# Fitting a minibinder to ATP synthase subunit delta

The target was ATP synthase subunit delta from Mycoplasma mobile. The site was a mostly helical surface mixing hydrophobic patches with charged and polar side chains, and the binder was a 70-residue miniprotein with three helices. Every structure and binding effect described here was predicted by computer, not measured.

Target sequence: MISQNNKGYALALFEIANEELKLEQYFQEVKKLNEIINENEDLVKLLSSKEIQLEKKLKILENIFTNHFTVNINNFLKLIITNNLFIYIKSILKIFLDIASKKLNISYGKIYSSKKLDEKIISNLEKFYSDKLSKKVEMLNLIDTTLIKGIRIEIENTIHENSIKNNIKELQKSILEKEQ

Starting binder: MRRRDFEGFDSLEDFVRFLKREIRNEPPFPGRRYRMDRRELVEILRELFGPGYRKVLAFILRFAGLRRRR

Modelled complex:
């Protein structure tokens, strides 16, 4: 039931984006939104709080996001806040990005590291996997303080595993050899 | 009365159709004429985060670009 709610919201935004012929634009905007949410957990606490009047949460949303996203994405966020679903925002955005990346033939992946990686390293990883998988690859760097050393990479392959995540330690070794 | 949950629908397709209408019909934000007063923002953040509110405030002000335009 919660899974169906989250999927419904993600599919609704996906269908809107697809019908407008702007799926790549929506993908990039949602990817940016997802980065903001993951980097600022306090924002989730703020916008999901039932102790704050809806009116005030919507004013905060407007001040933060209006100039950064298209009208339909802003309305999508307003609806989620209004229905008290912002606590699930990460799951909703993940579902959207998964569906959109499959339609766009983009593999998106996660890079777990103990410290934030330099953008050049992230770009090199994206290029390496893009060449290996023969499709566009986009990566999100996530901090995982439980890592003792190195990095852990998870890439979903829509061609071979549908919704199965794929962990590639082989790539970690290959990247470290190139970085010297 | 607005249906907000999947439970009130016969199928995911019907739920998605409903949500698409809701997104498209949602009133847009009032526009550039109105901005939240900084004092009001601080009051809200202090209530929710207590002493830690300044970190959240700094993020919001930086991200909203309040330093850029007059």
């Amino acid at each position: 039931m919660i899974s169906q709610n989250n999927k419904g919201y993600a599919l609704a935004l996906f269908e809107i984006a697809n019908e407008e012929l702007k799926l790549e634009q929506y993908f990039q905007e949602v990817k940016k939104l997802n980065e903001i949410i993951n980097e600022n957990e306090d924002l989730v606490k703020l916008l999901s709080s039932k102790e704050i009047q809806l009116e005030k949460k919507l004013k905060i949303l407007e001040n933060i996001f209006t100039n950064h996203f298209t009208v339909n994405i802003n309305n999508f966020l307003k609806l989620i806040i209004t229905n008290n679903l912002f606590i699930y925002i990460k799951s909703i955005l993940k579902i959207f990005l998964d569906i959109a990346s499959k339609k766009l033939n983009i593999s998106y992946g996660k890079i777990y590291s103990s410290k934030k990686l330099d953008e050049k390293i992230i770009s090199n990883l994206e290029k390496f996997y893009s060449d290996k998988l023969s499709k566009k690859v986009e990566m999100l760097n996530l901090i995982d303080t439980t890592l003792i050393k190195g990095i852990r990479i998870e890439i979903e392959n829509t061609i071979h595993e549908n919704s199965i995540k794929n962990n590639i330690k082989e790539l970690q070794k290959s990247i470290l050899e190139k970085e010297q | 009365m607005r249906r907000r949950d999947f439970e009130g629908f016969d199928s995911l397709e019907d739920f998605v159709r409903f949500l698409k209408r809701e997104i498209r019909n949602e009133p847009p934000f009032p526009g550039r004429r109105y901005r939240m007063d900084r004092r009001e923002l601080v009051e809200i953040l202090r209530e929710l985060f207590g002493p830690g509110y300044r970190k959240v405030l700094a993020f919001i002000l930086r991200f909203a670009g309040l330093r850029r335009r007059r």

Each mutant was made from the best design so far, called the working design, and compared with it. Replacements were always in the binder.

## The outer helices and C-terminal tail

The first mutant had tyrosine in place of Ile60, a third-helix residue resting against target Ile64. Modeling suggested that the binder retained its affinity, and the replacement was not kept. The tyrosine added contacts with target Ile60 and Asn63, including a hydrogen bond to the latter, but binder Phe63 lost hydrophobic contacts, perhaps cancelling the benefit.

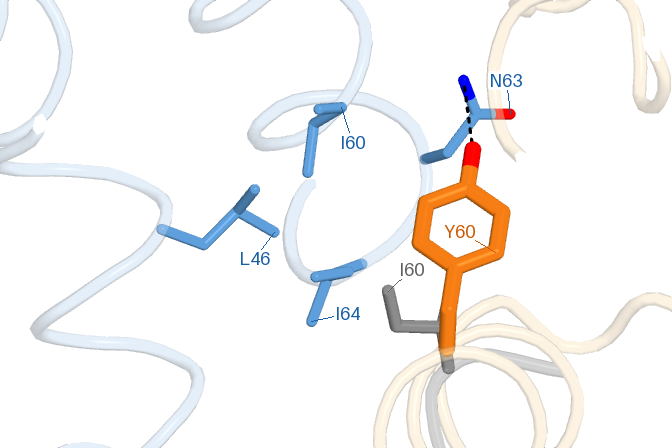
Tyrosine (orange) in place of Ile60 (gray), with target Leu46, Ile60, Asn63 and Ile64 in blue. Each close-up shows one of several predicted models, with close polar atoms joined by dashes; the text goes by what most predictions agree on, which may be fewer bonds.

Next came glycine in place of Arg4, which touched target Asn83, and leucine in place of Ile23, which met target Ile16, Asn72, Asn75 and Phe76. The predicted effect on binding was neutral, and neither was kept. The glycine backbone hydrogen-bonded to target Tyr9, while the leucine exchanged target Asn72 for Leu79, apparently a fair swap between similar hydrophobes.

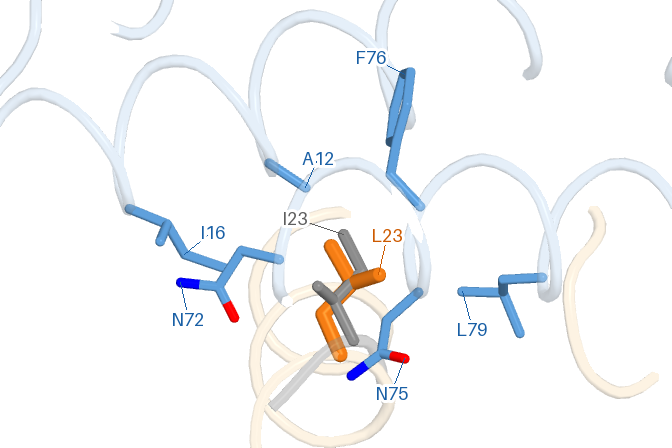
Leucine in place of Ile23, with target Ile16, Asn72, Asn75, Phe76 and Leu79.

Aspartate in place of Arg24 was paired with leucine in place of Glu40. The arginine had lain against target Ile16 and formed a salt bridge with Glu19, while the glutamate grazed target Lys56. This sequence was predicted to bind more loosely and was dropped. Neither new residue made steady contact. Putting an acid near target Glu19 plausibly hurt, although the replacements were not separated.

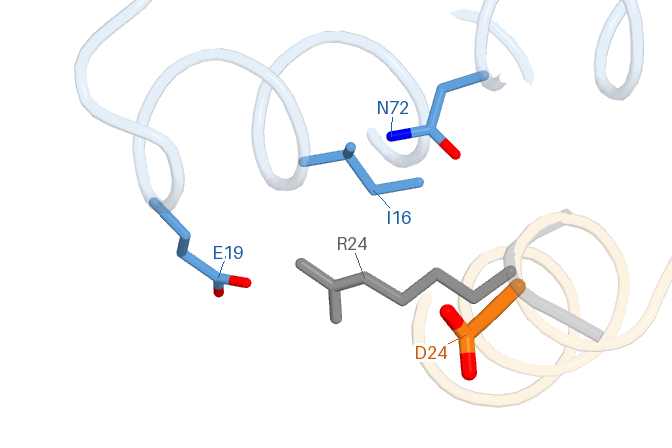
Aspartate in place of Arg24, with target Ile16, Glu19 and Asn72.

In the tail, phenylalanine was tried in place of Arg68, which had no stable partner. The computed binding outcome was a gain, and this became the working design. The ring settled against target Asn63, and binder Tyr34 picked up target Leu58 and Glu62. A flat, nonpolar side chain probably covered this surface better than a flexible, charged one.

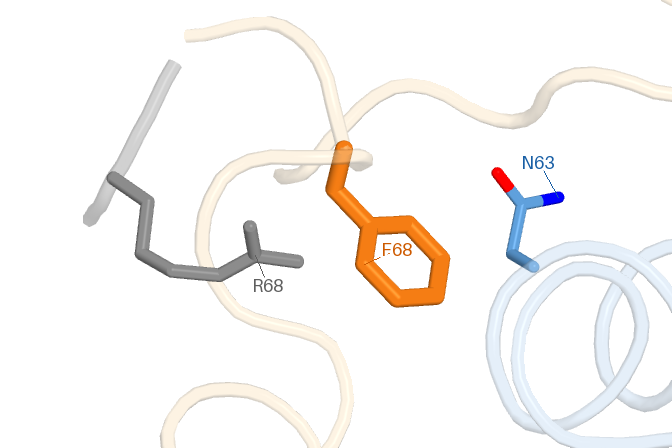
Phenylalanine in place of Arg68 near target Asn63, with the old binder overlaid on the new pose.

Another mutant combined methionine in place of Phe63 with glycine in place of Leu66. The phenylalanine had sat among target Ile36, Ile64, Phe65 and His68, whereas the leucine made no lasting contact. Modeling suggested that the binder gained affinity, so both were carried forward. Methionine kept those neighbors, with a backbone hydrogen bond to target His68, and glycine stayed clear of the target. Either a more adaptable side chain or a freer tail could have helped.

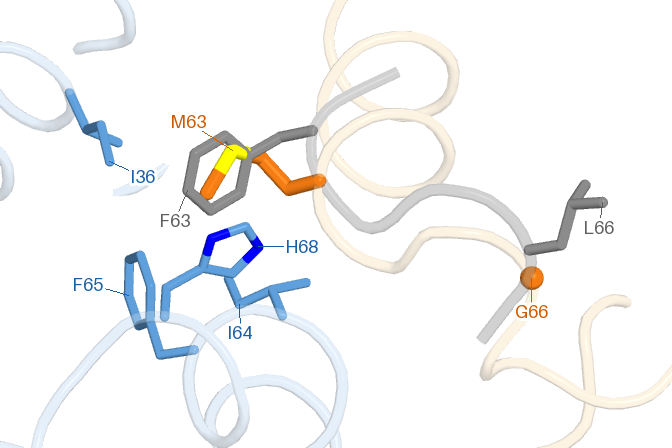
Methionine in place of Phe63 and glycine in place of Leu66, with target Ile36, Ile64, Phe65 and His68.

## The loops and their neighboring helices

Asparagine was then put in place of Glu26, a loop residue that touched target Asn75 and formed a salt bridge with Lys78. The modeled effect on binding was positive, and the replacement joined the working design. Asparagine kept only the Asn75 contact, but binder Phe29 reached target Leu58 and the backbone of binder Tyr34 hydrogen-bonded to target Lys59. The loop may have settled well enough to outweigh an exposed salt bridge.

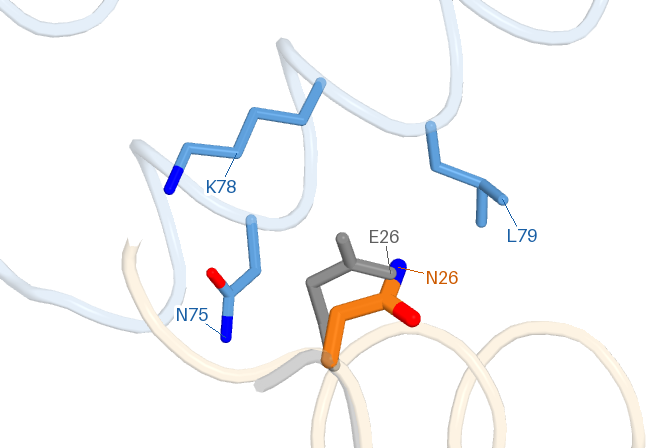
Asparagine in place of Glu26, with target Asn75, Lys78 and Leu79.

Arginine in place of Glu7 came with phenylalanine in place of Tyr34. The glutamate had brushed target Met1, and the tyrosine lay along target Glu55, Lys56 and Lys59. The sequence was predicted to bind more loosely and was set aside. Arginine contacted target Met1, while phenylalanine shifted to target Glu62, losing the backbone bond to Lys59. Tyrosine's hydroxyl may have suited these charged surroundings, but the arginine could also have been responsible.

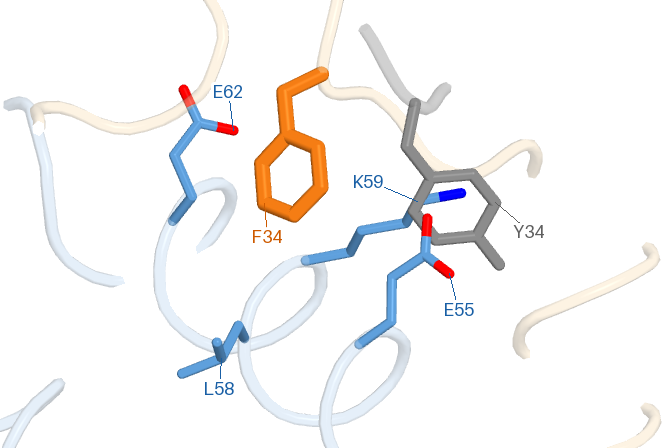
Phenylalanine in place of Tyr34 near target Glu55, Leu58, Lys59 and Glu62, with the old binder overlaid on the new pose.

Serine was tested in place of Arg4, which by now only skimmed target Tyr9, Thr82 and Asn83. Against the working design, the predicted outcome was a wash, so arginine stayed. Serine made glancing contact with target Met1 and Asn5. Together with the earlier glycine, this suggested that the side chain contributed little.

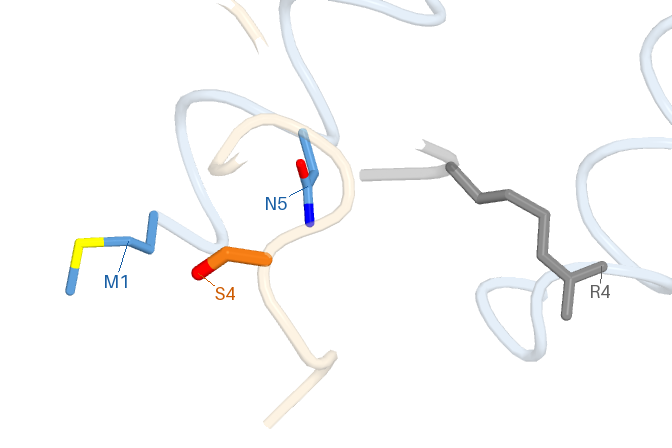
Serine in place of Arg4 near target Met1 and Asn5, with the old binder overlaid on the new pose.

The next mutant had valine in place of Leu19 and histidine in place of Phe68. The leucine had covered target Gly8, Tyr9 and Ala12, and the phenylalanine leaned on target Ile60 and Asn63. Modeling suggested a large loss of affinity, and both were discarded. Valine no longer reached target Gly8, histidine found no steady partner, and binder Arg67 lost its hold on target Asn63 and Asn67. Reduced nonpolar coverage at either site could explain the drop.

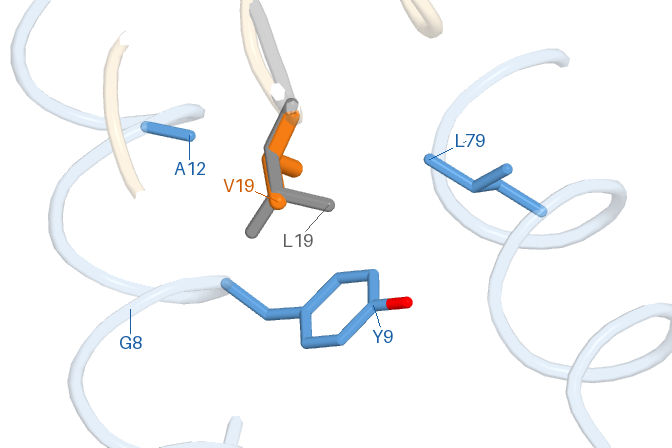
Valine in place of Leu19, with target Gly8, Tyr9, Ala12 and Leu79.

Arginine was introduced in place of Gly52, a third-helix residue with no regular target contact. The computed effect on binding was neutral, and glycine remained. The arginine formed a salt bridge with target Asp42 but also approached target Lys45, so repulsion may have offset the attraction.

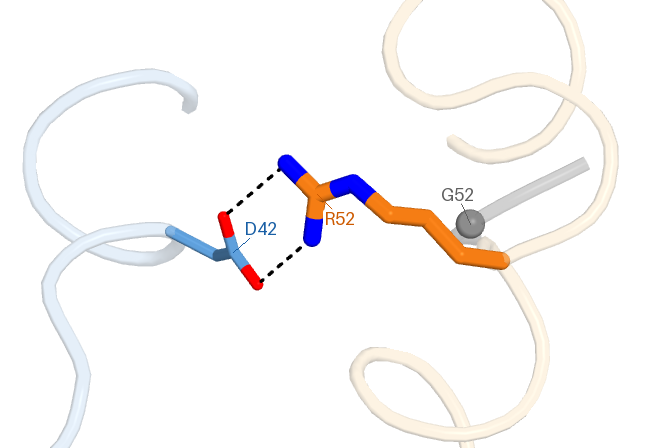
Arginine in place of Gly52, with target Asp42.

Glutamine in place of Met36 was combined with leucine in place of Arg67. The methionine had rested on target Lys56 and Ile60, and the arginine hydrogen-bonded to target Asn67 and the backbone of Asn63. This sequence was predicted to bind far more loosely and was abandoned. Glutamine only grazed target Asn63, and leucine had no stable contact. Losing hydrophobic packing, losing a hydrogen-bond donor, or both probably mattered.

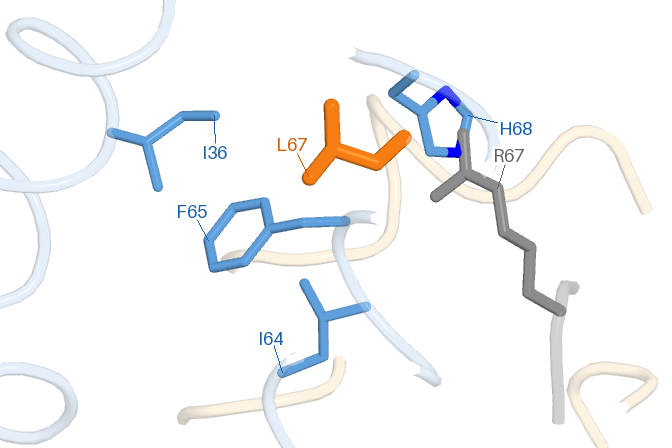
Leucine in place of Arg67, shown with target Ile36, Ile64, Phe65 and His68 and the old binder overlaid on the new pose.

Glycine followed in place of Asp5, which made only light contact with target Asn5. The predicted binding outcome was a wash, and the working design stood. Glycine brushed the same residue, suggesting that the aspartate side chain added little.

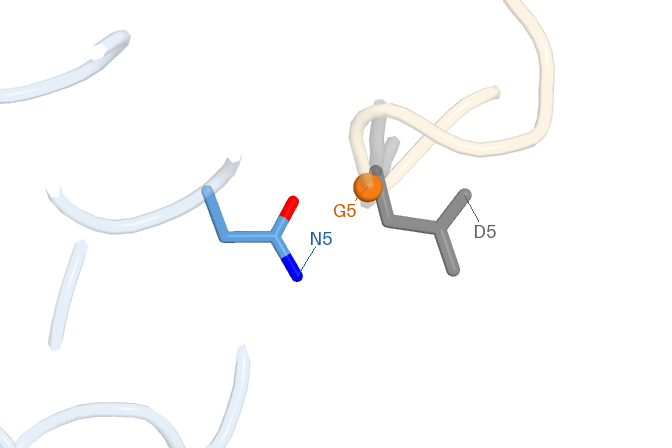
Glycine in place of Asp5, with target Asn5.

## The middle helix and surrounding contacts

Isoleucine was tried in place of Phe49, which lay across target Asp42, Lys45 and Leu46. Modeling suggested that the binder held its affinity, and the replacement was not adopted. Isoleucine lost target Leu46, but binder Val56 and Ile60 both reached target Leu43, possibly compensating.

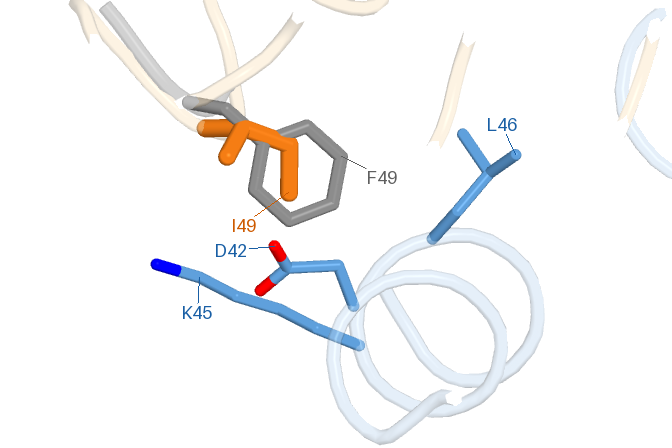
Isoleucine in place of Phe49, with target Asp42, Lys45 and Leu46.

Tryptophan in place of Met36, the residue against target Lys56 and Ile60, was paired with arginine in place of Val56, which touched target Asp42. The predicted effect on binding was strongly negative, so neither was kept. Tryptophan added target Lys59, and arginine formed a salt bridge with Asp42. However, binder Met63 lost target Phe65, and binder Arg67 lost its bond to target Asn67. The extra bulk at either position may have disturbed the fit.

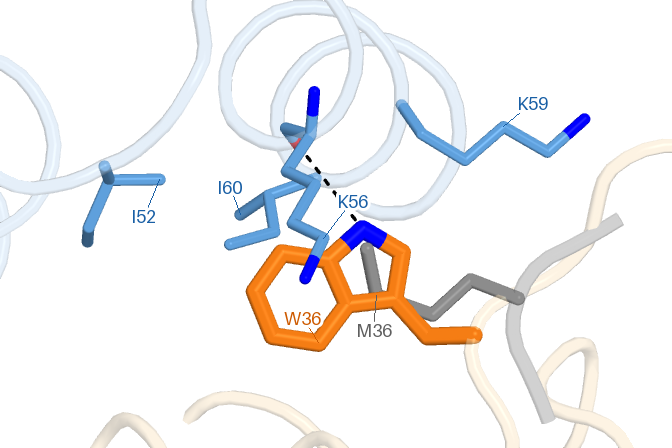
Tryptophan in place of Met36, with target Ile52, Lys56, Lys59 and Ile60.

Serine in place of the loosely engaged Arg4 returned, now with tyrosine in place of Ile44, which nestled against target Ile52 and Lys56. The sequence was predicted to bind much more loosely and was dropped. Serine touched target Asn83 and made a backbone bond to Tyr9, while tyrosine kept its neighbors and hydrogen-bonded to target Lys56. Since serine alone had been neutral, tyrosine was the likelier cause, though the contacts did not show why.

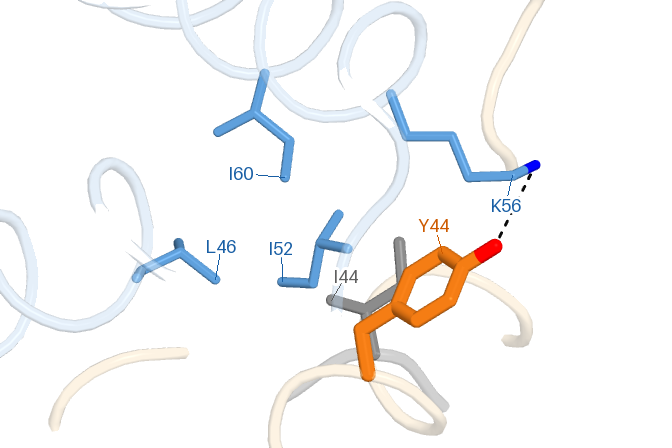
Tyrosine in place of Ile44, with target Leu46, Ile52, Lys56 and Ile60.

Serine was also tested in place of Glu7, at the fringe of target Met1. The computed outcome against the working design was a wash, and glutamate stayed. Serine made no steady contact, so the original touch had probably been worth little.

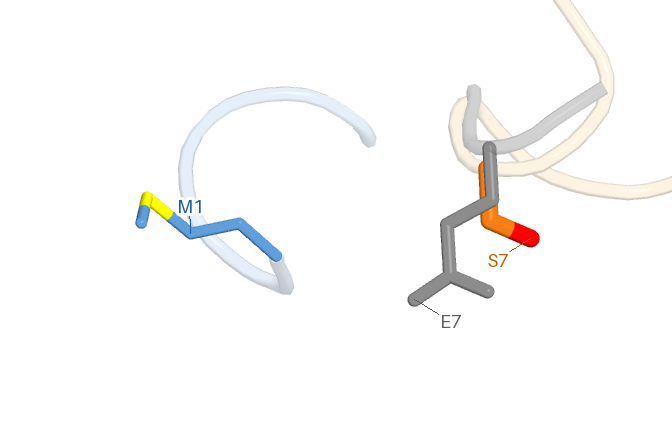
Serine in place of Glu7, with target Met1.

Another mutant carried methionine in place of Leu48, which met target Lys45, Leu46 and Ser49. Modeling suggested that affinity was retained, and leucine was left in place. Methionine reached the same residues, apparently an equivalent hydrophobic fit.

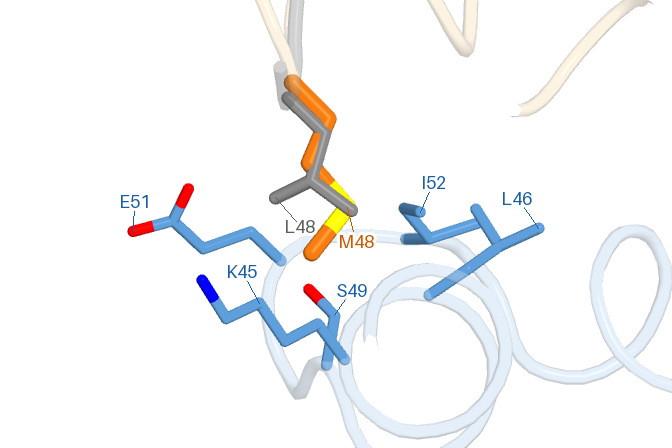
Methionine in place of Leu48, with target Lys45, Leu46, Ser49, Glu51 and Ile52.

Leucine was tried in place of Phe29, a loop residue resting on target Leu58. The predicted effect on binding was neutral, and it was not carried forward. Leucine only skimmed that residue, suggesting that close packing there was dispensable.

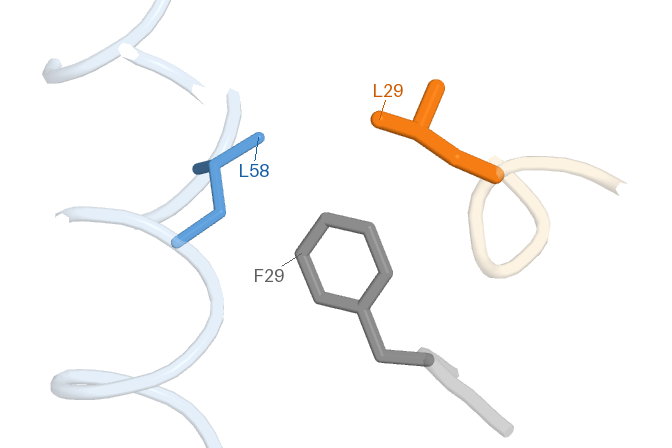
Leucine in place of Phe29 near target Leu58, with the old binder overlaid on the new pose.

## The whole interface

The best design carried Asn26, Met63, Gly66 and Phe68. It was predicted to bind far better than the starting binder, with a confidently modeled interface.

Final binder: MRRRDFEGFDSLEDFVRFLKREIRNNPPFPGRRYRMDRRELVEILRELFGPGYRKVLAFILRMAGGRFRR

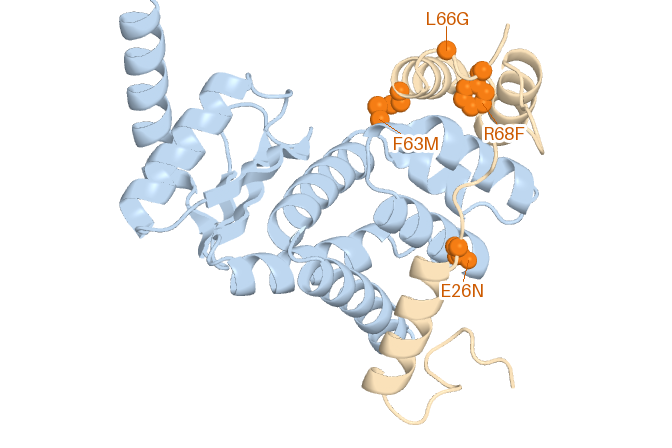
The final complex, with the target pale blue, the binder pale orange and the changed side chains as orange spheres.

The predictions favored hydrophobic faces bordered by matching polar groups. Binder Leu12, Phe15, Val16 and Leu19 covered the target helix around Gly8, Tyr9, Leu11 and Ala12, while binder Ile23 met target Ile16 and Phe76. Basic residues at binder positions 20 and 24 complemented the acidic patch of target Glu15 and Glu19. Several of these positions were never varied, so their roles rested on modeled contacts alone.

Elsewhere, the predictions favored medium-sized hydrophobes at binder positions 36, 44, 48 and 63, with either phenylalanine or isoleucine at 49. In the binder's loops they favored a neutral amide at 26, tyrosine at 34, the hydrogen-bonding arginine at 67 and a nonpolar ring at 68.

The changes to avoid, mostly inferred from paired replacements, were an acid at binder position 24, a shorter side chain at 19, polar residues at 36 or 68, a hydrophobe at 67, and extra bulk at 36, 44 or 56. An added salt bridge or hydrogen bond was no guarantee of tighter predicted binding.